Mutating a minibinder against Wag31

The target is the cell wall synthesis protein Wag31 from Amycolatopsis.

Target sequence: MSFSTEVEFGNSPIGRRGYAKADVDAFVGRIAKTFAGEDDLTAAEVHHVMFAKPLIGKRGYDEREVDEFLDAVEEELISRTGVRVHRLPTQAADERNPAQQLQDS

Starting binder sequence: GPKYVNSAVSYDPKTGYFSVDIDAGDDDEVQFKNQFILDGKNYKISGSVDVKKETFTITVDVDGKEKTVTAEIKVYKKDDKDKVKLLFKIQ

In silico complex, binder last:
Amino acid sequence: MSFSTEVEFGNSPIGRRGYAKADVDAFVGRIAKTFAGEDDLTAAEVHHVMFAKPLIGKRGYDEREVDEFLDAVEEELISRTGVRVHRLPTQAADERNPAQQLQDS
Amino acid sequence: GPKYVNSAVSYDPKTGYFSVDIDAGDDDEVQFKNQFILDGKNYKISGSVDVKKETFTITVDVDGKEKTVTAEIKVYKKDDKDKVKLLFKIQ
């Protein structure tokens, strides 16, 4: 396997709170265990994960770096399992054209 | 009022969570609505997002009955545009 779960994230830029480090670290740990066959995370769970914001005055991990890593993890899980997140077919009025938005009674 | 923007919905049967991925673009406040069929039931979702405050409303209707949900919001940037994810689960 060429995919690595060994990752280091930078701190969020000044003025951005980022993601709480403990939450990210715990989830990365589950990712590592999943690739080792010791846990069962799915691409959908990676797609849906949310992290708390750190307390005011504390810096979290850089959101962009975390999000880019999680995107890569999601794609790797899809490659290994063949299972993607379950997209629900949307009624055409909501997806196609904002000018076609209708009042819903 | 705020304009309606494109959204996409996904569902995870393992956990029971839905995700609403909303393209907020450059707008400070947006509305969304979506309708889909899941397991023979008609779902309608709608709501609004204040992108700067990271606050939202969401209404979920299944076969004409409004459902109580728990929900969380994530606002992030991709290619200098605002993206919003609402994660919700029906009680």

All structures and changes in binding described here are computational predictions, not laboratory measurements.

1. What does Y17E do, given that the binder's Tyr17 only grazes target His48? The variant scores far below the starting design, which remains the current lead. It cannot be placed reliably on the target, so its contacts are unknown. Possibly the binder's second strand needs the aromatic ring, or tolerates a charge here poorly.

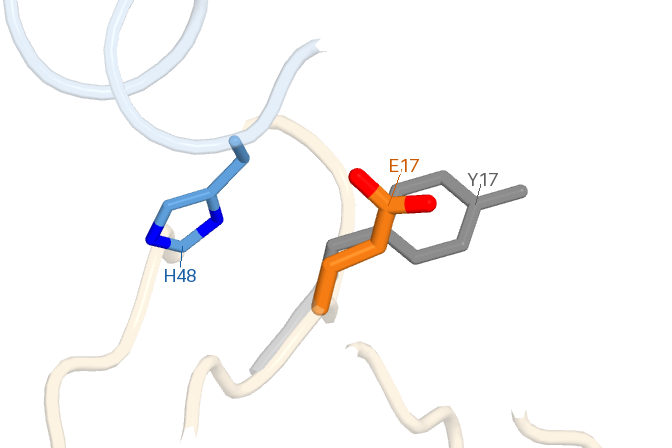
Y17E beside target His48, with the old side chain in gray, the new one in orange and target residues in blue. Here and below, any dashes link polar atoms that lie close in one sampled model; only those that persist from model to model count as bonds in the text.

2. How does V5F/V9M/Y17Q/E54W fare? In the binder, Val5 has no stable contact, Val9 pairs its backbone with target Leu88, and Tyr17 and Glu54 brush target His48 and Lys53, respectively. The predicted effect is strongly negative, and no dependable binding mode emerges. Losing Tyr17 again is a plausible cause, though the other mutations could contribute.

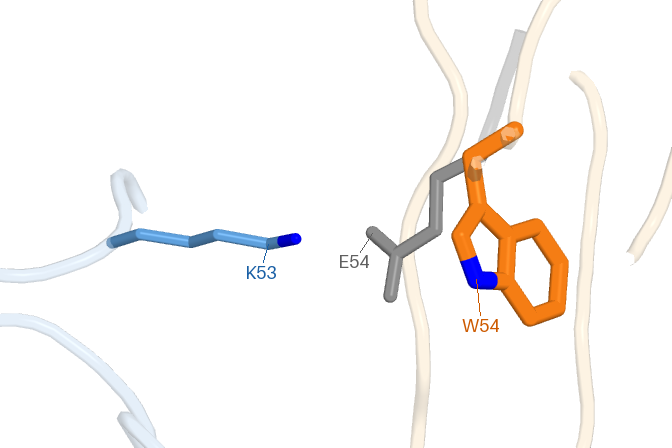
E54W near target Lys53, with the variant overlaid on the earlier pose.

3. What follows from D21Y/Q35N/I37W/K74I? Binder Asp21 hydrogen-bonds to target His47, Gln35 pairs with target Gln91, and Ile37 grazes target Leu88. Binder Lys74 meets the target through a hydrogen bond to Tyr19, packing against Met50 and a salt bridge to Asp67. The set is expected to reduce affinity sharply. With no trustworthy complex to inspect, the loss cannot be assigned to one mutation.

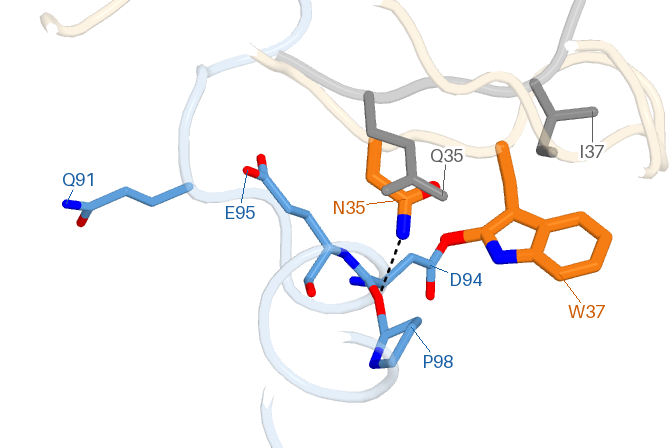
Q35N and I37W with target Gln91, Asp94, Glu95 and Pro98.

4. What about K74I alone, replacing the lysine that reaches target Tyr19, Met50 and Asp67? This variant is predicted to bind far worse, with no reliable placement. Isoleucine offers neither a side-chain hydrogen bond nor a charge, which probably suits this partly polar patch badly. It could be enough to account for round 3.

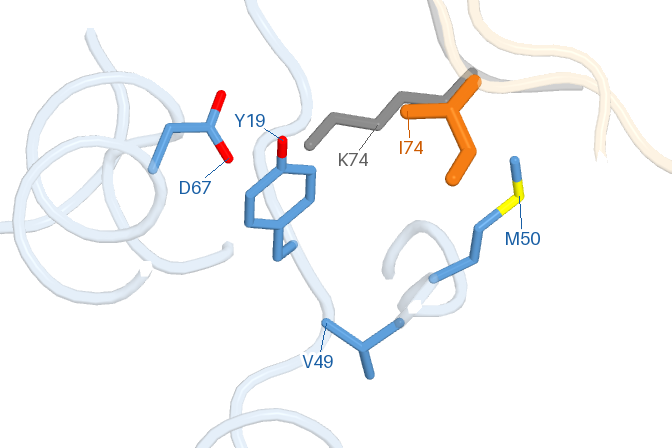
K74I overlaid on the earlier pose, with target Tyr19, Val49, Met50 and Asp67.

5. Does Y4W/V9A/K33Y/Q35N change the picture? Binder Tyr4 has no lasting partner, Lys33 brushes target Asp94, and Val9 and Gln35 form backbone hydrogen bonds with target Leu88 and Gln91. The set is predicted to be tolerated, scoring about level with the current lead, and is not kept. Trp4 lies against target Pro98, Ala99 and Leu102, while Tyr33 and Asn35 hydrogen-bond to target Asp94. Both backbone pairings survive, which may matter more than added contacts with the target's tail.

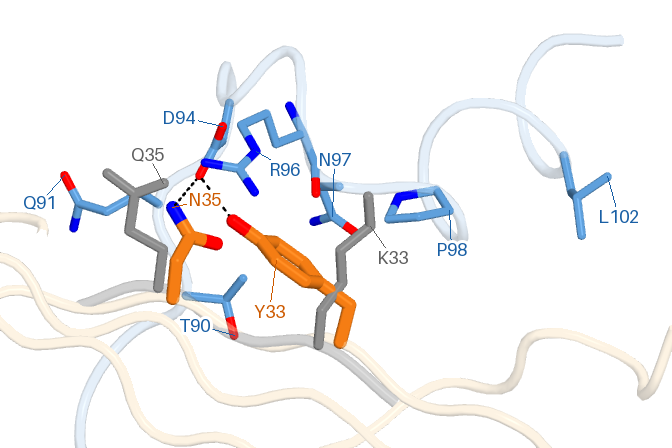
Q35N and K33Y among target residues including Gln91, Asp94, Asn97 and Pro98.

6. Where does D12F/E54D/E72Y/K85G land? Binder Asp12 rests on target Ala44, while Glu54 and Glu72 skim target Lys53 and Met50. Binder Lys85 hydrogen-bonds to the backbone and side chain of target His47 and leans on target Met50. The variant scores far below the current lead and has no credible docked structure. Glycine removes the whole Lys85 side chain and may loosen its strand, making it a likely but unproven cause.

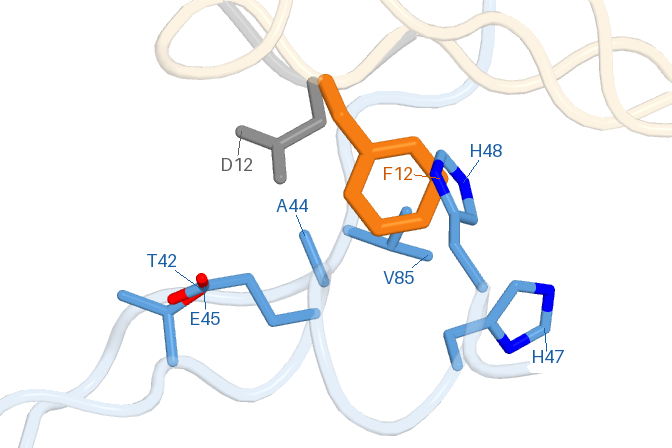
D12F overlaid on the earlier pose, with target residues including Ala44, Glu45 and His48.

7. What is the effect of Y4K/D12E/K14M/L87K? Binder Tyr4 lacks a steady contact, Asp12 touches target Ala44, Lys14 forms salt bridges with target Asp40 and Glu45, and Leu87 sits against target His48 and Met50. The combination is predicted to be severely damaging, leaving the binder's position uncertain. Removing a charge that complements two acids, while adding one at a hydrophobic contact, could explain this.

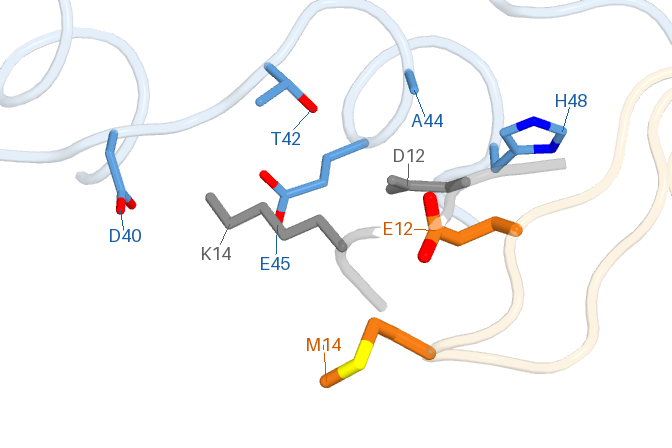
D12E and K14M with target Asp40, Thr42, Ala44, Glu45 and His48.

8. How does K74N compare with the lysine that contacts target Tyr19, Met50 and Asp67? The predicted effect is neutral, and the current lead keeps Lys74. Asn74 loses the salt bridge but still hydrogen-bonds to target Tyr19 and touches target Met50. Set beside K74I, this suggests that polarity matters more here than positive charge.

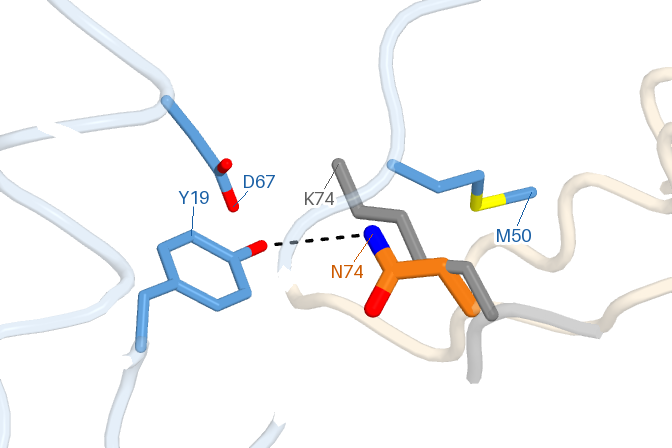
K74N with target Tyr19, Met50 and Asp67.

9. What happens with F18Y/N34L/L38T/E72W? Binder Phe18 and Leu38 press against target Leu88, Asn34 hydrogen-bonds to target Thr90, and Glu72 hardly reaches target Met50. The variant is predicted to bind worse. Tyr18 keeps its contact and Trp72 settles against target Met50, but Leu34 loses the hydrogen bond and Thr38 only skims target Leu88. The binder also shifts, breaking the salt bridge from its Lys74 to target Asp67. A looser hold on target Leu88 and Thr90 may be responsible.

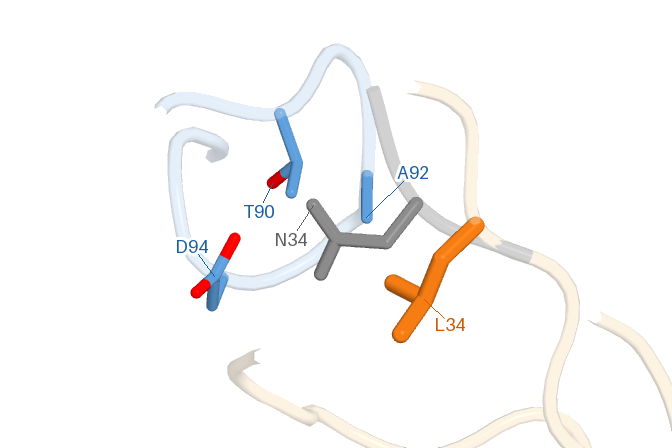
N34L with target Thr90, Ala92 and Asp94.

10. What does S10Q do to a binder serine that hydrogen-bonds to target His48 and lies against target Val85 and Arg87? It is expected to reduce affinity. Gln10 keeps that packing and adds target His86, but its hydrogen bond moves to target His47, while binder Ser19 picks up a bond to target His48. A longer, flexible polar side chain may cost more to hold in place than it returns.

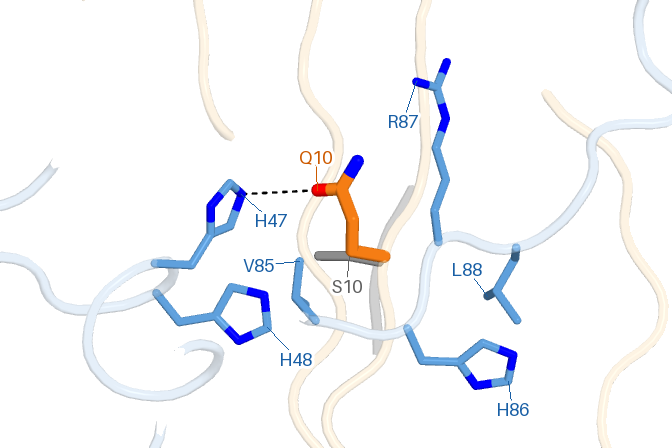
S10Q with target His47, His48 and Val85 through Leu88.

11. How does the charge reversal E72K play out, where binder Glu72 makes only glancing contact with target Met50? It scores above the current lead and is carried forward. Lys72 touches that methionine just as lightly, so direct contacts do not explain the gain. A longer-range attraction to target acids such as Asp67 is one possibility.

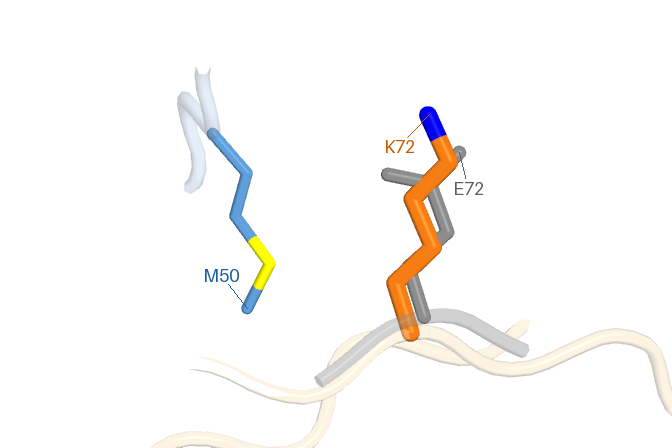
E72K beside target Met50.

12. What comes of adding S7A/V30Y/K33Y/Y76K? Binder Ser7 and Val30 have no stable partners, Lys33 brushes target Ala93 and Asp94, and Tyr76 brushes target Asp67. The predicted effect is strongly negative. Tyr33 now lies along target Arg96 to Pro98 and Lys76 forms a salt bridge with target Asp71, but binder Lys85 leaves target Met50. These contacts hardly explain so large a drop; the bulkier Tyr30 might disturb the binder's own fold.

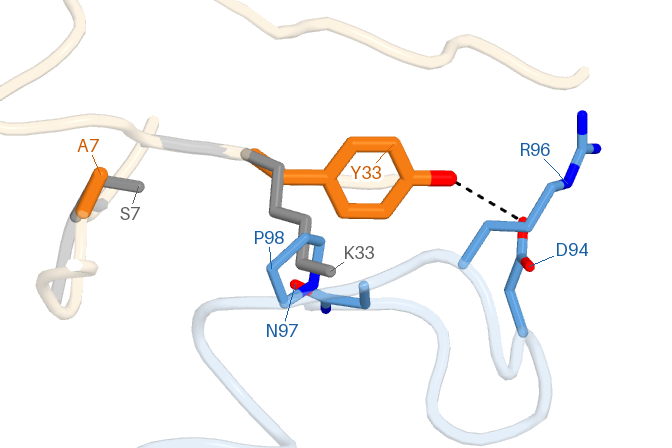
K33Y and S7A with target Asp94, Arg96, Asn97 and Pro98, the earlier binder overlaid on the new pose.

13. How does the design respond to N6S/Y11K/D12N/L38N? Binder Tyr11 pairs its backbone with target His86 and packs against target Leu88, which binder Leu38 now only grazes. Asp12 touches target Ala44, and Asn6 has no regular partner. The variant is predicted to bind far worse. Lys11 loses the backbone pairing, Asn12 moves to target His48, and binder Lys85 gives up its hydrogen bonds to target His47. Disturbing the first strand probably unsettles the wider interface.

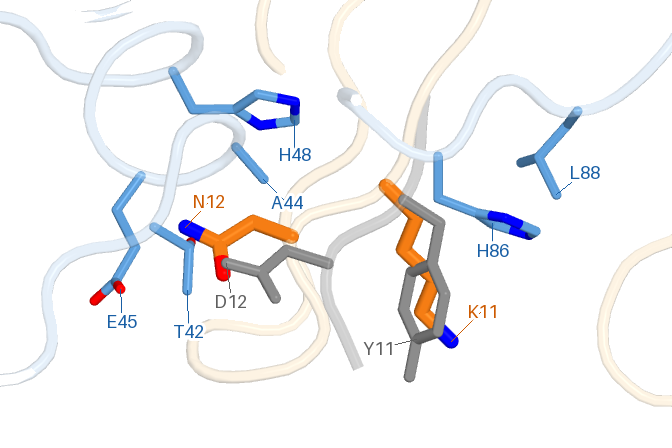
Y11K and D12N with target residues including Ala44, His48, His86 and Leu88.

14. What does D12S/N34L/Q35R/Y76R bring? Binder Asp12 rests on target Ala44, Asn34 hydrogen-bonds to target Thr90, Gln35 pairs with target Gln91, and Tyr76 skims target Asp67. The variant scores about level with the current lead and is set aside. Arg35 adds a hydrogen bond to target Gln91, and Arg76 forms salt bridges with target Asp67 and Asp71, whereas Ser12 and Leu34 make only faint contacts. The gains and losses may cancel.

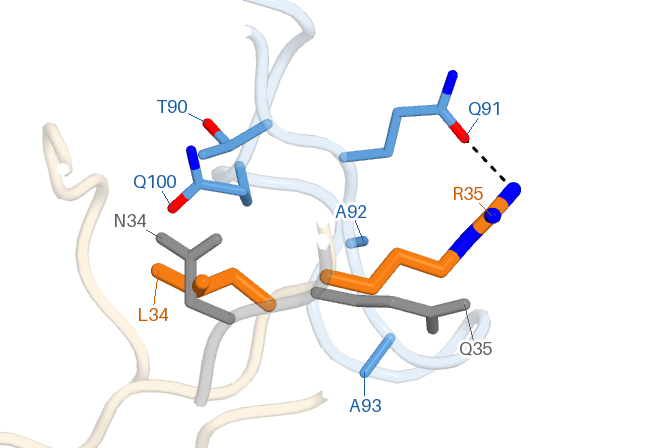
Q35R and N34L with target Thr90 through Ala93 and Gln100.

15. What if Y11L alone replaces the tyrosine that pairs with target His86 and packs against target Leu88? The mutation is predicted to be damaging. Leu11 preserves the backbone hydrogen bond but loses the packing, so the smaller side chain probably leaves target Leu88 less well covered.

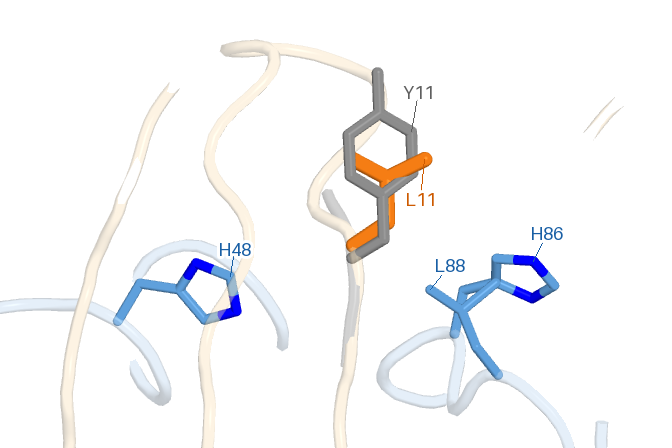
Y11L with target His48, His86 and Leu88.

16. How does S10F/Y11L/S19T/K33Y turn out? Binder Ser10 hydrogen-bonds to target His48 and touches target Val85 and Arg87, Tyr11 engages target His86 and Leu88, Ser19 rests on target His48, and Lys33 grazes target Ala93 and Asp94. The set is expected to enhance affinity and becomes the current lead. Phe10 packs against target His47, Val85 and Arg87, and the backbones of binder Phe10 and Asp12 hydrogen-bond to target His48. Leu11 pairs with and leans on target His86, Thr19 stays on target His48, and Tyr33 has no steady contact. Since Y11L alone is unfavorable, its companions appear to compensate. The new ring at position 10 is the likeliest contributor, though no variant isolates it.

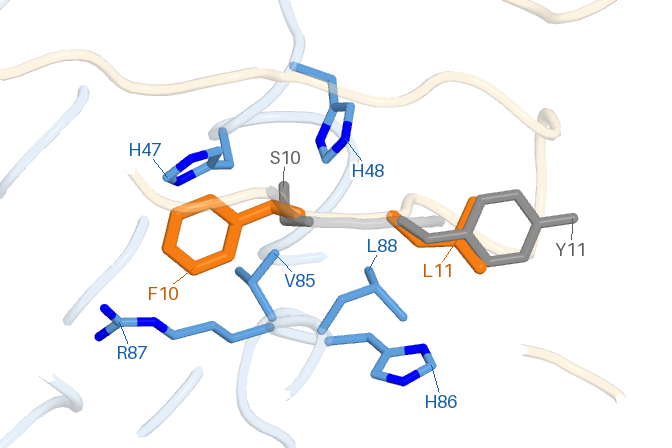
S10F and Y11L with target His47, His48 and Val85 through Leu88.

17. What results from D21N, which turns the binder acid hydrogen-bonded to target His47 into an amide? The variant scores far below the current lead. Asn21 keeps the hydrogen bond, but binder Phe10 loses its packing against target His47 and its backbone bond to target His48, despite some new contacts nearby. The negative charge may help position these histidines in a way that a neutral amide cannot.

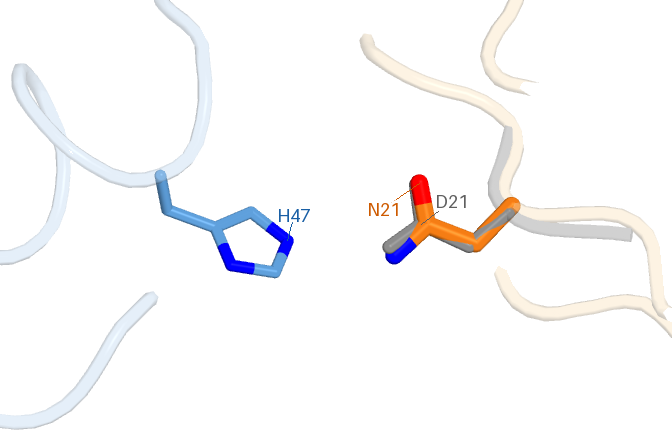
D21N beside target His47.

The best design is the one from round 16, which carries S10F/Y11L/S19T/K33Y/E72K. It has a confidently modelled interface and is predicted to bind far better than the starting design.

Final binder sequence: GPKYVNSAVFLDPKTGYFTVDIDAGDDDEVQFYNQFILDGKNYKISGSVDVKKETFTITVDVDGKEKTVTAKIKVYKKDDKDKVKLLFKIQ

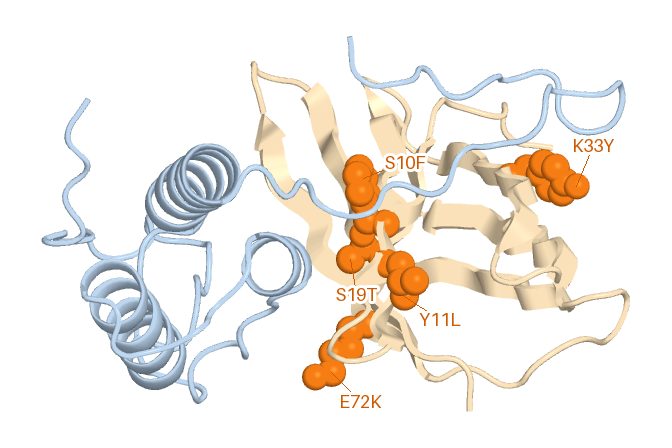
The whole final complex, with the target in pale blue, the binder in pale orange and side chains that differ from the start as orange spheres.

The predictions favor a binder whose strands pair with the target's backbone, using positions 9, 11 and 35 to meet target Leu88, His86 and Gln91. Around target His47, His48 and Met50, they favor an aspartate at binder position 21 and phenylalanine at 10, the latter tested only alongside Leu11, Thr19 and Tyr33. Binder position 74 appears to need a polar side chain, and lysine is preferred to glutamate at 72. Evidence from combined mutations also supports keeping binder Lys85 and Leu87 on this patch, Lys14 opposite target Asp40 and Glu45, and hydrophobic side chains around target Leu88.

The predictions argue against a binder with glutamate in place of Tyr17, asparagine at 21, isoleucine at 74, glutamine at 10, or leucine at 11 on its own. Extra contacts with the target's tail and new salt bridges from binder position 76 bring no net predicted gain in the combinations tried.